# A nanobody against a PTS EIIB type-5 domain-containing protein

The target is a PTS EIIB type-5 domain-containing protein from Bacillota.

Target sequence: MDQPIVCISPGPRGWGIPLEVSISDKRRKIVCIAGGGIHPVAKRIAELSGGEAVDGFTTIVPDAETACVVVNCGGTLRLGLFPKKGLKTVNINPVSPSGPFAAFIKPGIYVSAVGLAQIQVKKEESP

Starting nanobody, numbered sequentially like the target: EVQLVESGGGLVQAGDSLRLSCTASGRSLSYYFVAWFRQAPGKEREFVSVISREFDIEDYADSVRGRFSISADSAKNTVYLQMNSLKPEDTAVYYCAVVILPFSDSYRPEGDYLHWGQGTQVTVSS

This is the structural model for those sequences.
């Protein structure tokens, strides 16, 4: 069974190149650390990918089960925590790489200024 | 709920060493940011050190960097604070505190830590 590939593009004044997120049998969690529960961006990624959105402040999710992480950070600690672990990170805020772990934030692992309009299912294309 | 017990405090002379322990029950500390804070009489509680096994983080307050080291033993569900070259100004009650993920996007503010031990006294005589 083919899993949809969700393409997550940077928004206005955002940083990065589009990320591709898909799930597998083990890697199904969209971990939300945006504050105030599970943010609509995390819910939308979960909806389109077939994954499960979870609140990362209250639920321990092993890295192996994590398809991506959604943050809403102004650019300090959390910005680089998950890129440091090699986990794709989606920031609702437009912040460019910064903070103590900025060296781990590279194109292809982090994208910022993401709103609902930036989240789309990757369309099928001829090679 | 995680329960934390600190131990290893005591009265020592300036220049001595002590090792504090923070042992948890109920949950594995390997998933937590585990920090040491201290509070001297009449002063606000201050950050001392933090470790996170999940994120490979180890950090220290400037006042203790080079003298203190933090480590973890997952088999014993215990975090240690090795305190070398102790000074009278290190005299304080030392607290162990934990959180899965800091809310304030930092690991130094005491307000981010949800579960605290009752503390262990360290007294360094001049």

All structures and binding effects described here come from computation, and none has been measured.

## CDR3 and the target surface around I60 and R78

Predicted affinity is maintained following I100→L, with the starting nanobody as the parent sequence. Binder I100, in CDR3, rests against I60 in a target loop, and leucine does the same. The two side chains are equally large and similarly hydrophobic, so this contact seems indifferent to where the chain branches. The parent keeps I100.

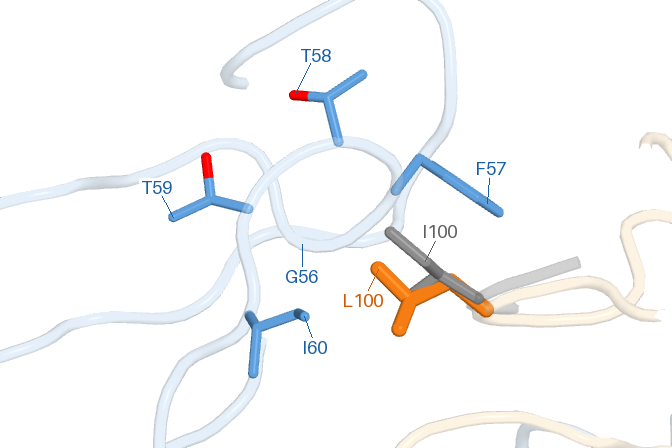
I100→L beside target F57, T58, T59 and I60, with the old side chain gray, the new one orange and target residues blue. Only one of the repeated predictions is pictured each time, with dashes for its possible hydrogen bonds; the text counts only contacts that most of the models share.

After D105→I, the binder is predicted to hold the target far more loosely than the parent does. Binder D105, also in CDR3, hydrogen-bonds to the side chain of target T76 and the backbone of T76 and L77, and forms a salt bridge with R78. The variant cannot be placed reliably on the target, so its contacts are unknown. Isoleucine has neither charge nor side-chain hydrogen-bond acceptors, which probably leaves this polar network unsatisfied. D105 stays.

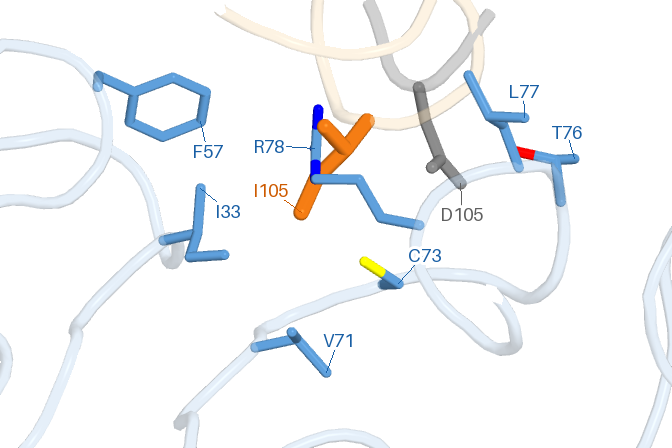
D105→I, overlaid on the parent's pose, near target T76, L77 and R78.

With S104→W, computed binding comes out weaker than for the parent. Binder S104 only grazes target R78, and the tryptophan variant has no dependable modelled position. Little direct contact is at stake, so a large ring may instead disturb the shape of CDR3. Serine is retained.

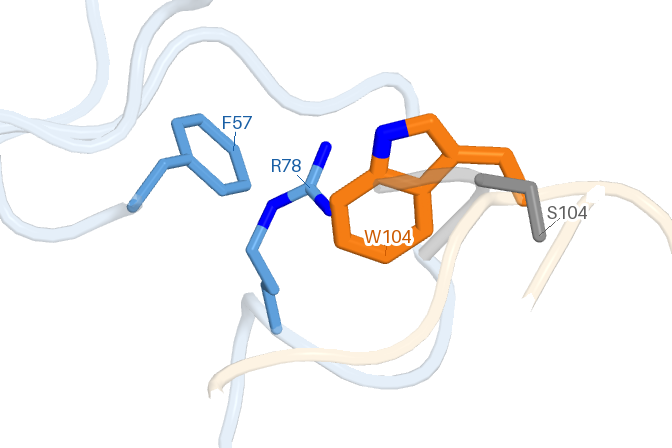
S104→W, overlaid on the parent's pose, with target F57 and R78.

## CDR2 beside target D63 and K85

E54→D makes predicted binding stronger. Binder E54, in CDR2, forms a salt bridge with target K85 while lying near the like-charged D63. Aspartate, one methylene shorter, keeps both the attraction and the repulsion, and binder Y32 in CDR1 gains contact with target I60. The shorter side chain may let the nanobody settle differently, though the local contacts do not explain the gain. This variant becomes the parent sequence.

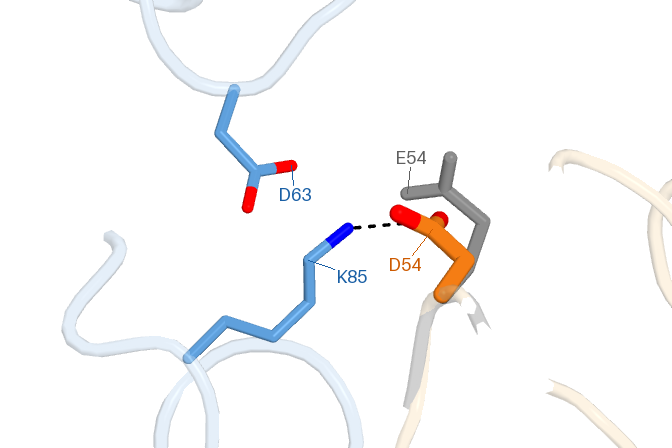
E54→D with target D63 and K85.

In silico, D54→S should leave affinity about where it is. Serine trades the salt bridge with target K85 for a hydrogen bond and removes the repulsion from D63. Elsewhere, binder D105 loses a hydrogen bond to the backbone of target R78. Gains and losses plausibly cancel, suggesting that position 54 can do without a charge. The parent keeps D54.

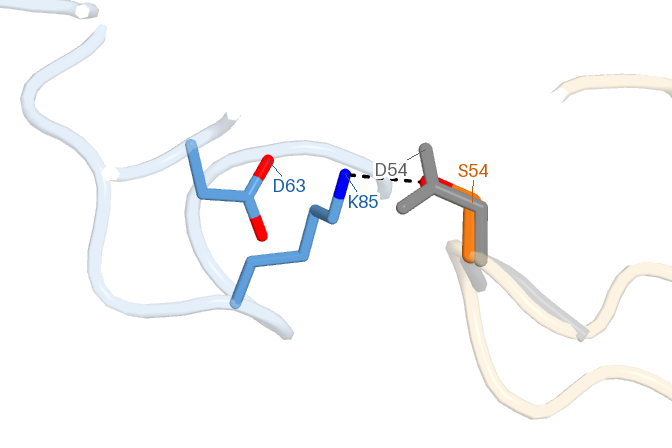
D54→S with target D63 and K85.

## Side chains across the CDR loops

Predicted affinity falls sharply following Y31→W + F33→L + F103→L. In the parent, CDR1 residue Y31 lies against target I60, and its neighbor F33 brushes target L81. CDR3 residue F103 contacts target F57 and makes a backbone hydrogen bond to R78. The variant yields no trustworthy complex. Enlarging one aromatic side chain and removing two others could spoil the fit in several ways, so no single mutation can be blamed. None is kept.

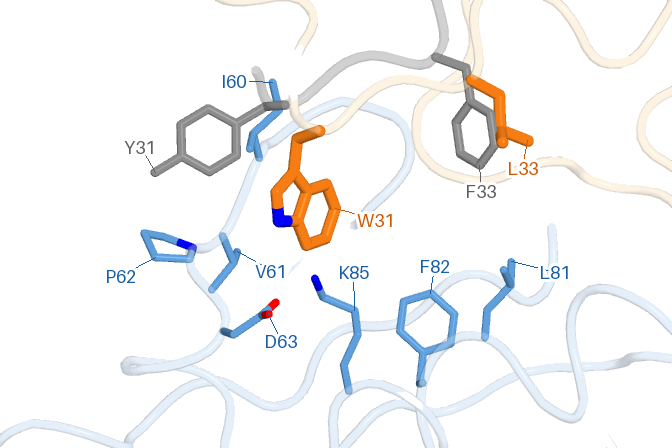
Y31→W and F33→L near target I60, P62, L81 and F82.

After D56→L + I100→M + D105→N, the modelled hold on the target is far looser than the parent's. In this parent, binder D56 in CDR2 scarcely reaches target K84, I100 lies against T58 and I60, and D105 hydrogen-bonds to the backbone of T76, L77 and R78. The variant's placement is uncertain. Asparagine resembles aspartate in shape but loses the charge and turns an acceptor into a donor, a poorer match for backbone NH groups. That would fit the isoleucine result, but the other two mutations could also be responsible. The parent is unchanged.

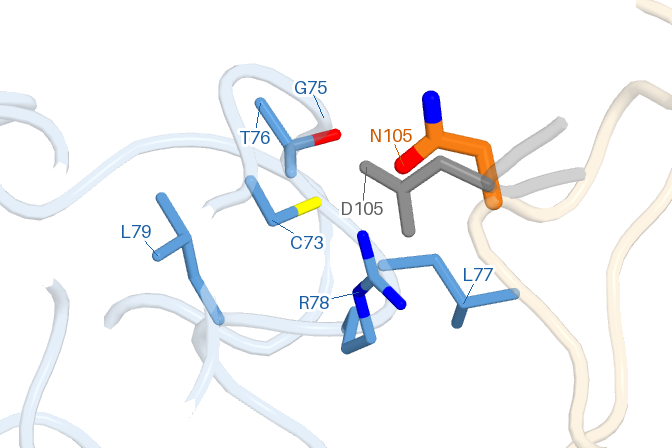
D105→N near target G75, T76, L77 and R78.

## CDR3 against target I33, F57 and the L77–K85 helix

With L101→M, predicted binding comes out stronger than for the parent. Binder L101 sits against a hydrophobic patch made of target I33, on a strand, F57, in a loop, and F82, on the helix. Methionine keeps these partners and also reaches R78 and L81. Its longer, unbranched and flexible side chain probably fills the site more completely while remaining nonpolar. M101 joins D54 in the parent sequence.

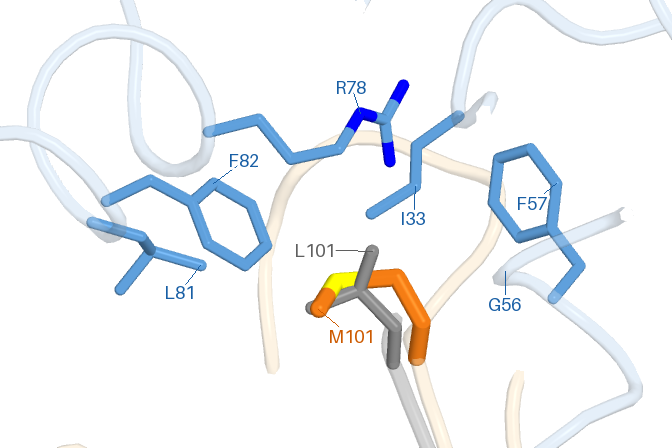
L101→M among target I33, F57, R78, L81 and F82.

S104→I makes computed binding weaker. Like serine, isoleucine makes only marginal contact with target R78. Elsewhere, binder F33 gains contact with target L81 and binder D105 gains a backbone hydrogen bond with L77, while binder Y32 loses I60. These mixed shifts offer no clear explanation. Taken with the tryptophan variant, the result suggests that the loop accommodates a small polar residue here better than a bulky hydrophobic one. S104 stays.

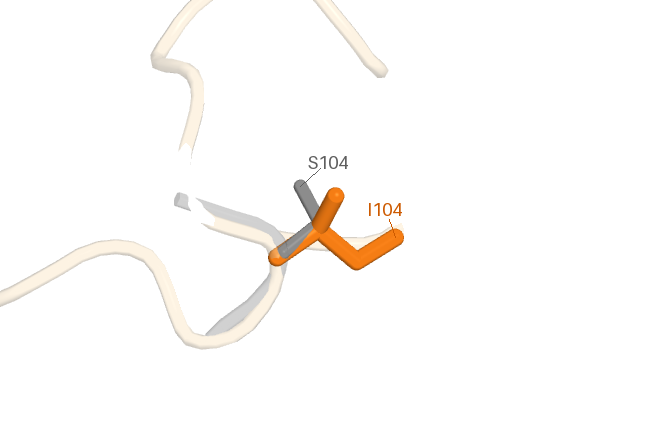
S104→I, with no target residue near enough to be drawn.

In silico, F103→R + S106→T + Y107→W should raise affinity. Binder R103 preserves phenylalanine's contact with target F57 and the backbone hydrogen bond to R78; arginine's long stem and flat guanidinium group can both lie against an aromatic ring. Binder S106 just brushes target L77, whereas T106 has no steady partner. Binder W107 covers L77 as tyrosine did, with a broader ring.

Some contacts also disappear: binder I57 leaves target F101, and binder M101 leaves L81 and F82. The contacts therefore do not account for the gain, and no one mutation can take the credit. All three enter the parent sequence.

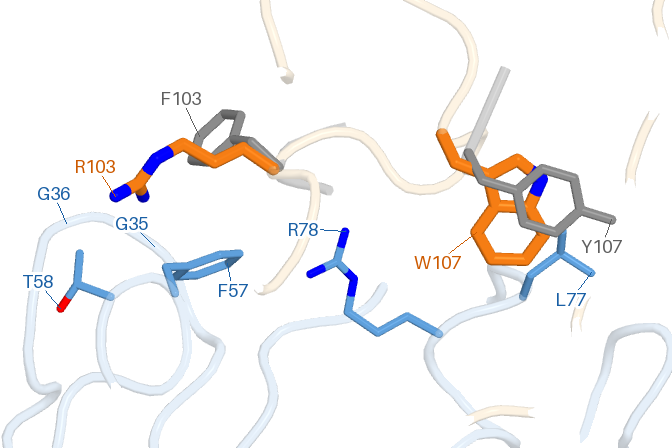
F103→R and Y107→W near target G35, G36, F57, L77 and R78.

## Loop positions away from the target

Predicted affinity is maintained following G111→S. This CDR3 position has no lasting contact with the target as either residue. Binder I57 regains contact with target F101, without an evident benefit. The loop apparently tolerates losing glycine's extra backbone freedom, but the parent keeps G111.

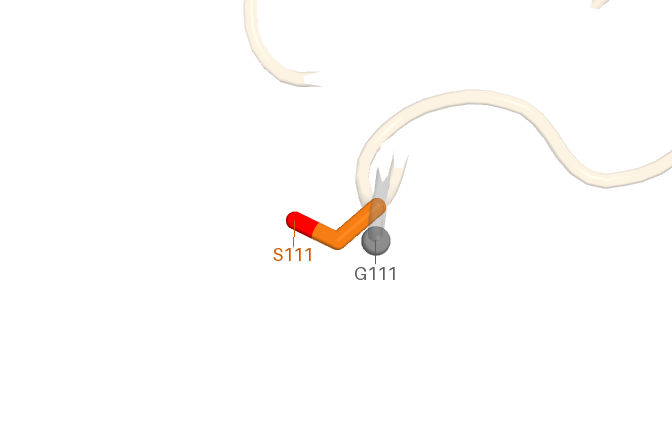
G111→S, with no target residue close enough to show.

After R53→Q, the binder is expected to hold the target about as tightly as the parent does. Neither arginine nor glutamine at this CDR2 position engages the target steadily, which is probably why removing the positive charge matters so little. R53 remains.

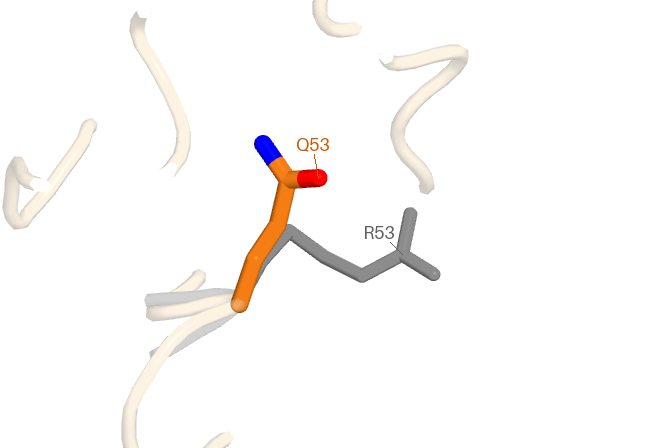
R53→Q, with no target residue within drawing range.

## The middle of CDR3

With P102→Q, computed binding comes out far weaker than for the parent. Binder P102 makes a backbone hydrogen bond to target R78, and the glutamine variant has no reliable bound arrangement. Glutamine could in principle offer the same backbone carbonyl, so the likelier loss is proline's rigidity, which may hold that carbonyl and the neighboring side chains in place. P102 stays.

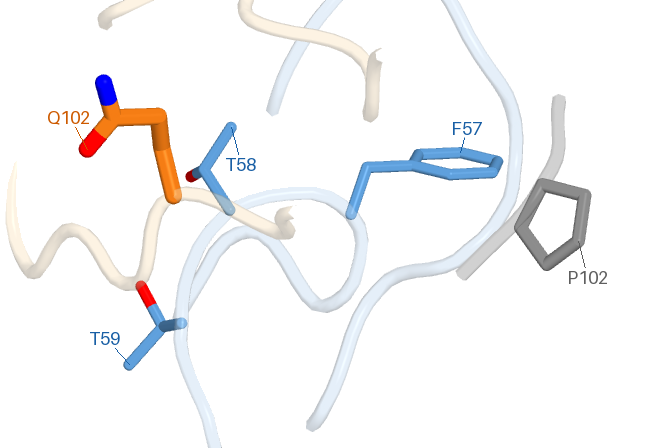
P102→Q, overlaid on the parent's pose, near target F57, T58 and T59.

M101→E makes predicted binding much weaker. In this parent, binder M101 nestles against target I33, F57 and R78, while the glutamate variant cannot be positioned with confidence. Pairing an acid with R78 might look attractive, but it would mean stripping water from a charge beside hydrophobic residues. That cost would explain why leucine and methionine suit this site and glutamate does not. M101 is retained.

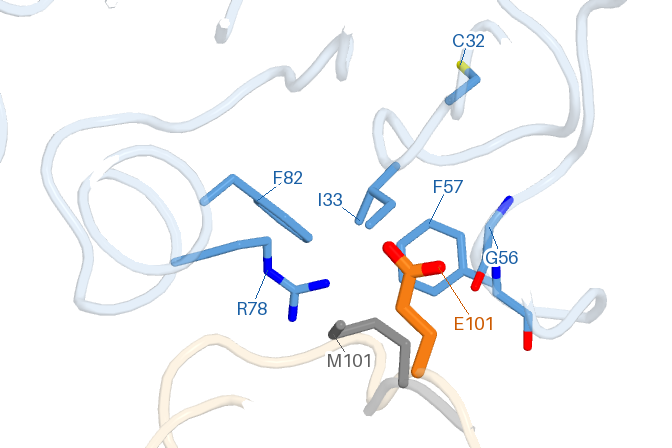
M101→E, overlaid on the parent's pose, among target I33, F57, R78 and F82.

## The periphery of CDR2 and CDR3

In silico, R53→Q + R108→D + G111→S should not alter affinity appreciably. None of these binder positions touches the target consistently, before or after. Binder I57 recovers target F101, and binder M101 recovers L81 and F82, yet the outcome is level. Even a charge reversal at 108 is tolerated in this combination, and extra contacts evidently need not bring a predicted gain. The parent is unchanged.

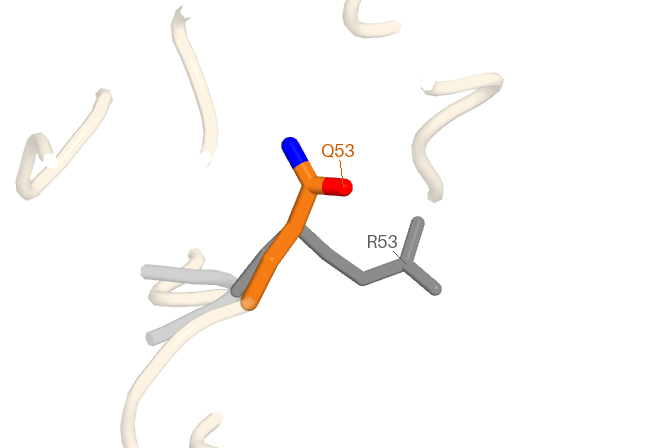
R53→Q, with no target residue near enough to appear.

## CDR1 and CDR3 at the target's F57–I60 loop

Predicted affinity drops steeply following Y32→W + I100→Y + P102→Q. In the parent, binder Y32 leans on target I60, binder I100 lies along T58, T59 and I60, and P102 supplies its backbone hydrogen bond to R78. No convincing complex emerges for the variant. The larger rings might crowd the target loop, but P102→Q alone already causes a large predicted loss, so little can be learned about them here. None of these mutations is kept.

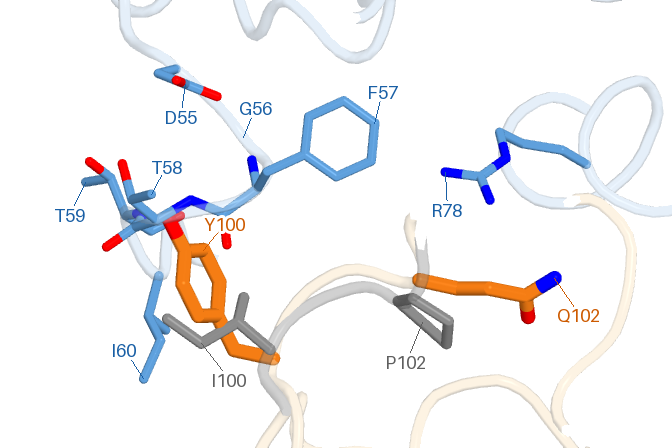
I100→Y and P102→Q, overlaid on the parent's pose, near target F57, T58, T59, I60 and R78.

## CDR2 facing target K84 and K85

After D56→T, the binder is predicted to hold on about as tightly as the parent does. Binder D56 forms a salt bridge with target K84 in this parent, whereas threonine hardly reaches the lysine. The bridge seems to contribute little, perhaps because water competes well for both charges. The parent keeps D56.

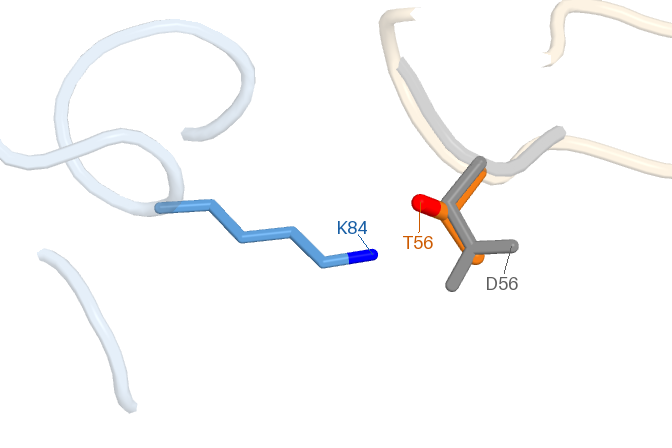
D56→T beside target K84.

With D54→L, computed binding comes out weaker than for the parent. Leucine escapes the repulsion from target D63 but gives up the salt bridge with K85, leaving a backbone hydrogen bond to that lysine. Since serine matches aspartate here, the lost charge alone is an unlikely cause. A short polar side chain probably suits these charged neighbors better than a hydrophobic one or the longer glutamate. D54 stays.

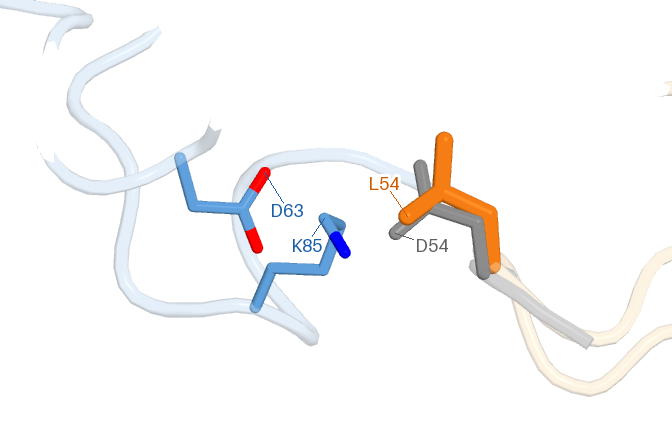
D54→L with target D63 and K85.

## What this target wants from a binder

The best design overall carries E54→D + L101→M + F103→R + S106→T + Y107→W. It is predicted to bind far better than the starting nanobody, although confidence in its modelled interface is only moderate.

Final sequence: EVQLVESGGGLVQAGDSLRLSCTASGRSLSYYFVAWFRQAPGKEREFVSVISRDFDIEDYADSVRGRFSISADSAKNTVYLQMNSLKPEDTAVYYCAVVIMPRSDTWRPEGDYLHWGQGTQVTVSS

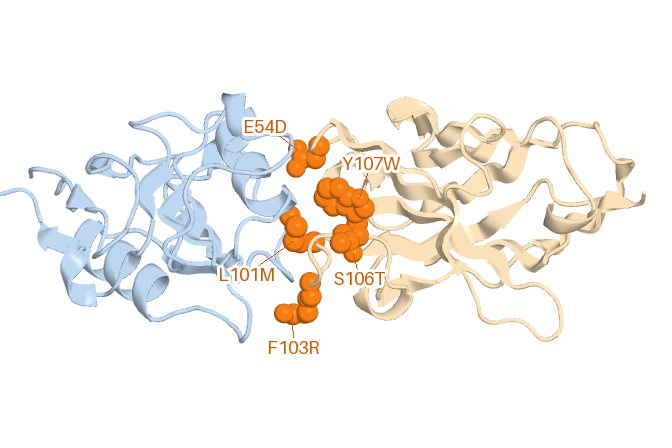
The whole final complex, with the target pale blue, the binder pale orange and side chains that differ from the start as orange spheres.

The predictions favor an interface carried mainly by CDR3. Binder position 101 calls for a nonpolar side chain against target I33, F57 and R78, with methionine preferred to leucine. Proline at 102 and a small serine at 104 appear to support the backbone hydrogen bonds that residues 102 to 104 make to target R78. R103 against target F57 and W107 against L77 are favored as a set with T106. Aspartate is the safest choice at 105, even though its early contacts are not evident in the final model.

Around this core, binder Y31, Y32 and an aliphatic residue at 100, isoleucine or leucine, cover target I60. In CDR2, F55 lies against target L81, F82 and K85, and I57 against L81, though neither was varied. Position 54 does best with a short polar side chain, aspartate or serine, facing target K85. Binder positions 53, 56, 108 and 111 show some latitude.

The predictions argue against an acid at binder position 101, glutamine in place of P102, bulky hydrophobic residues at 104, and hydrophobic replacements for D54 or D105.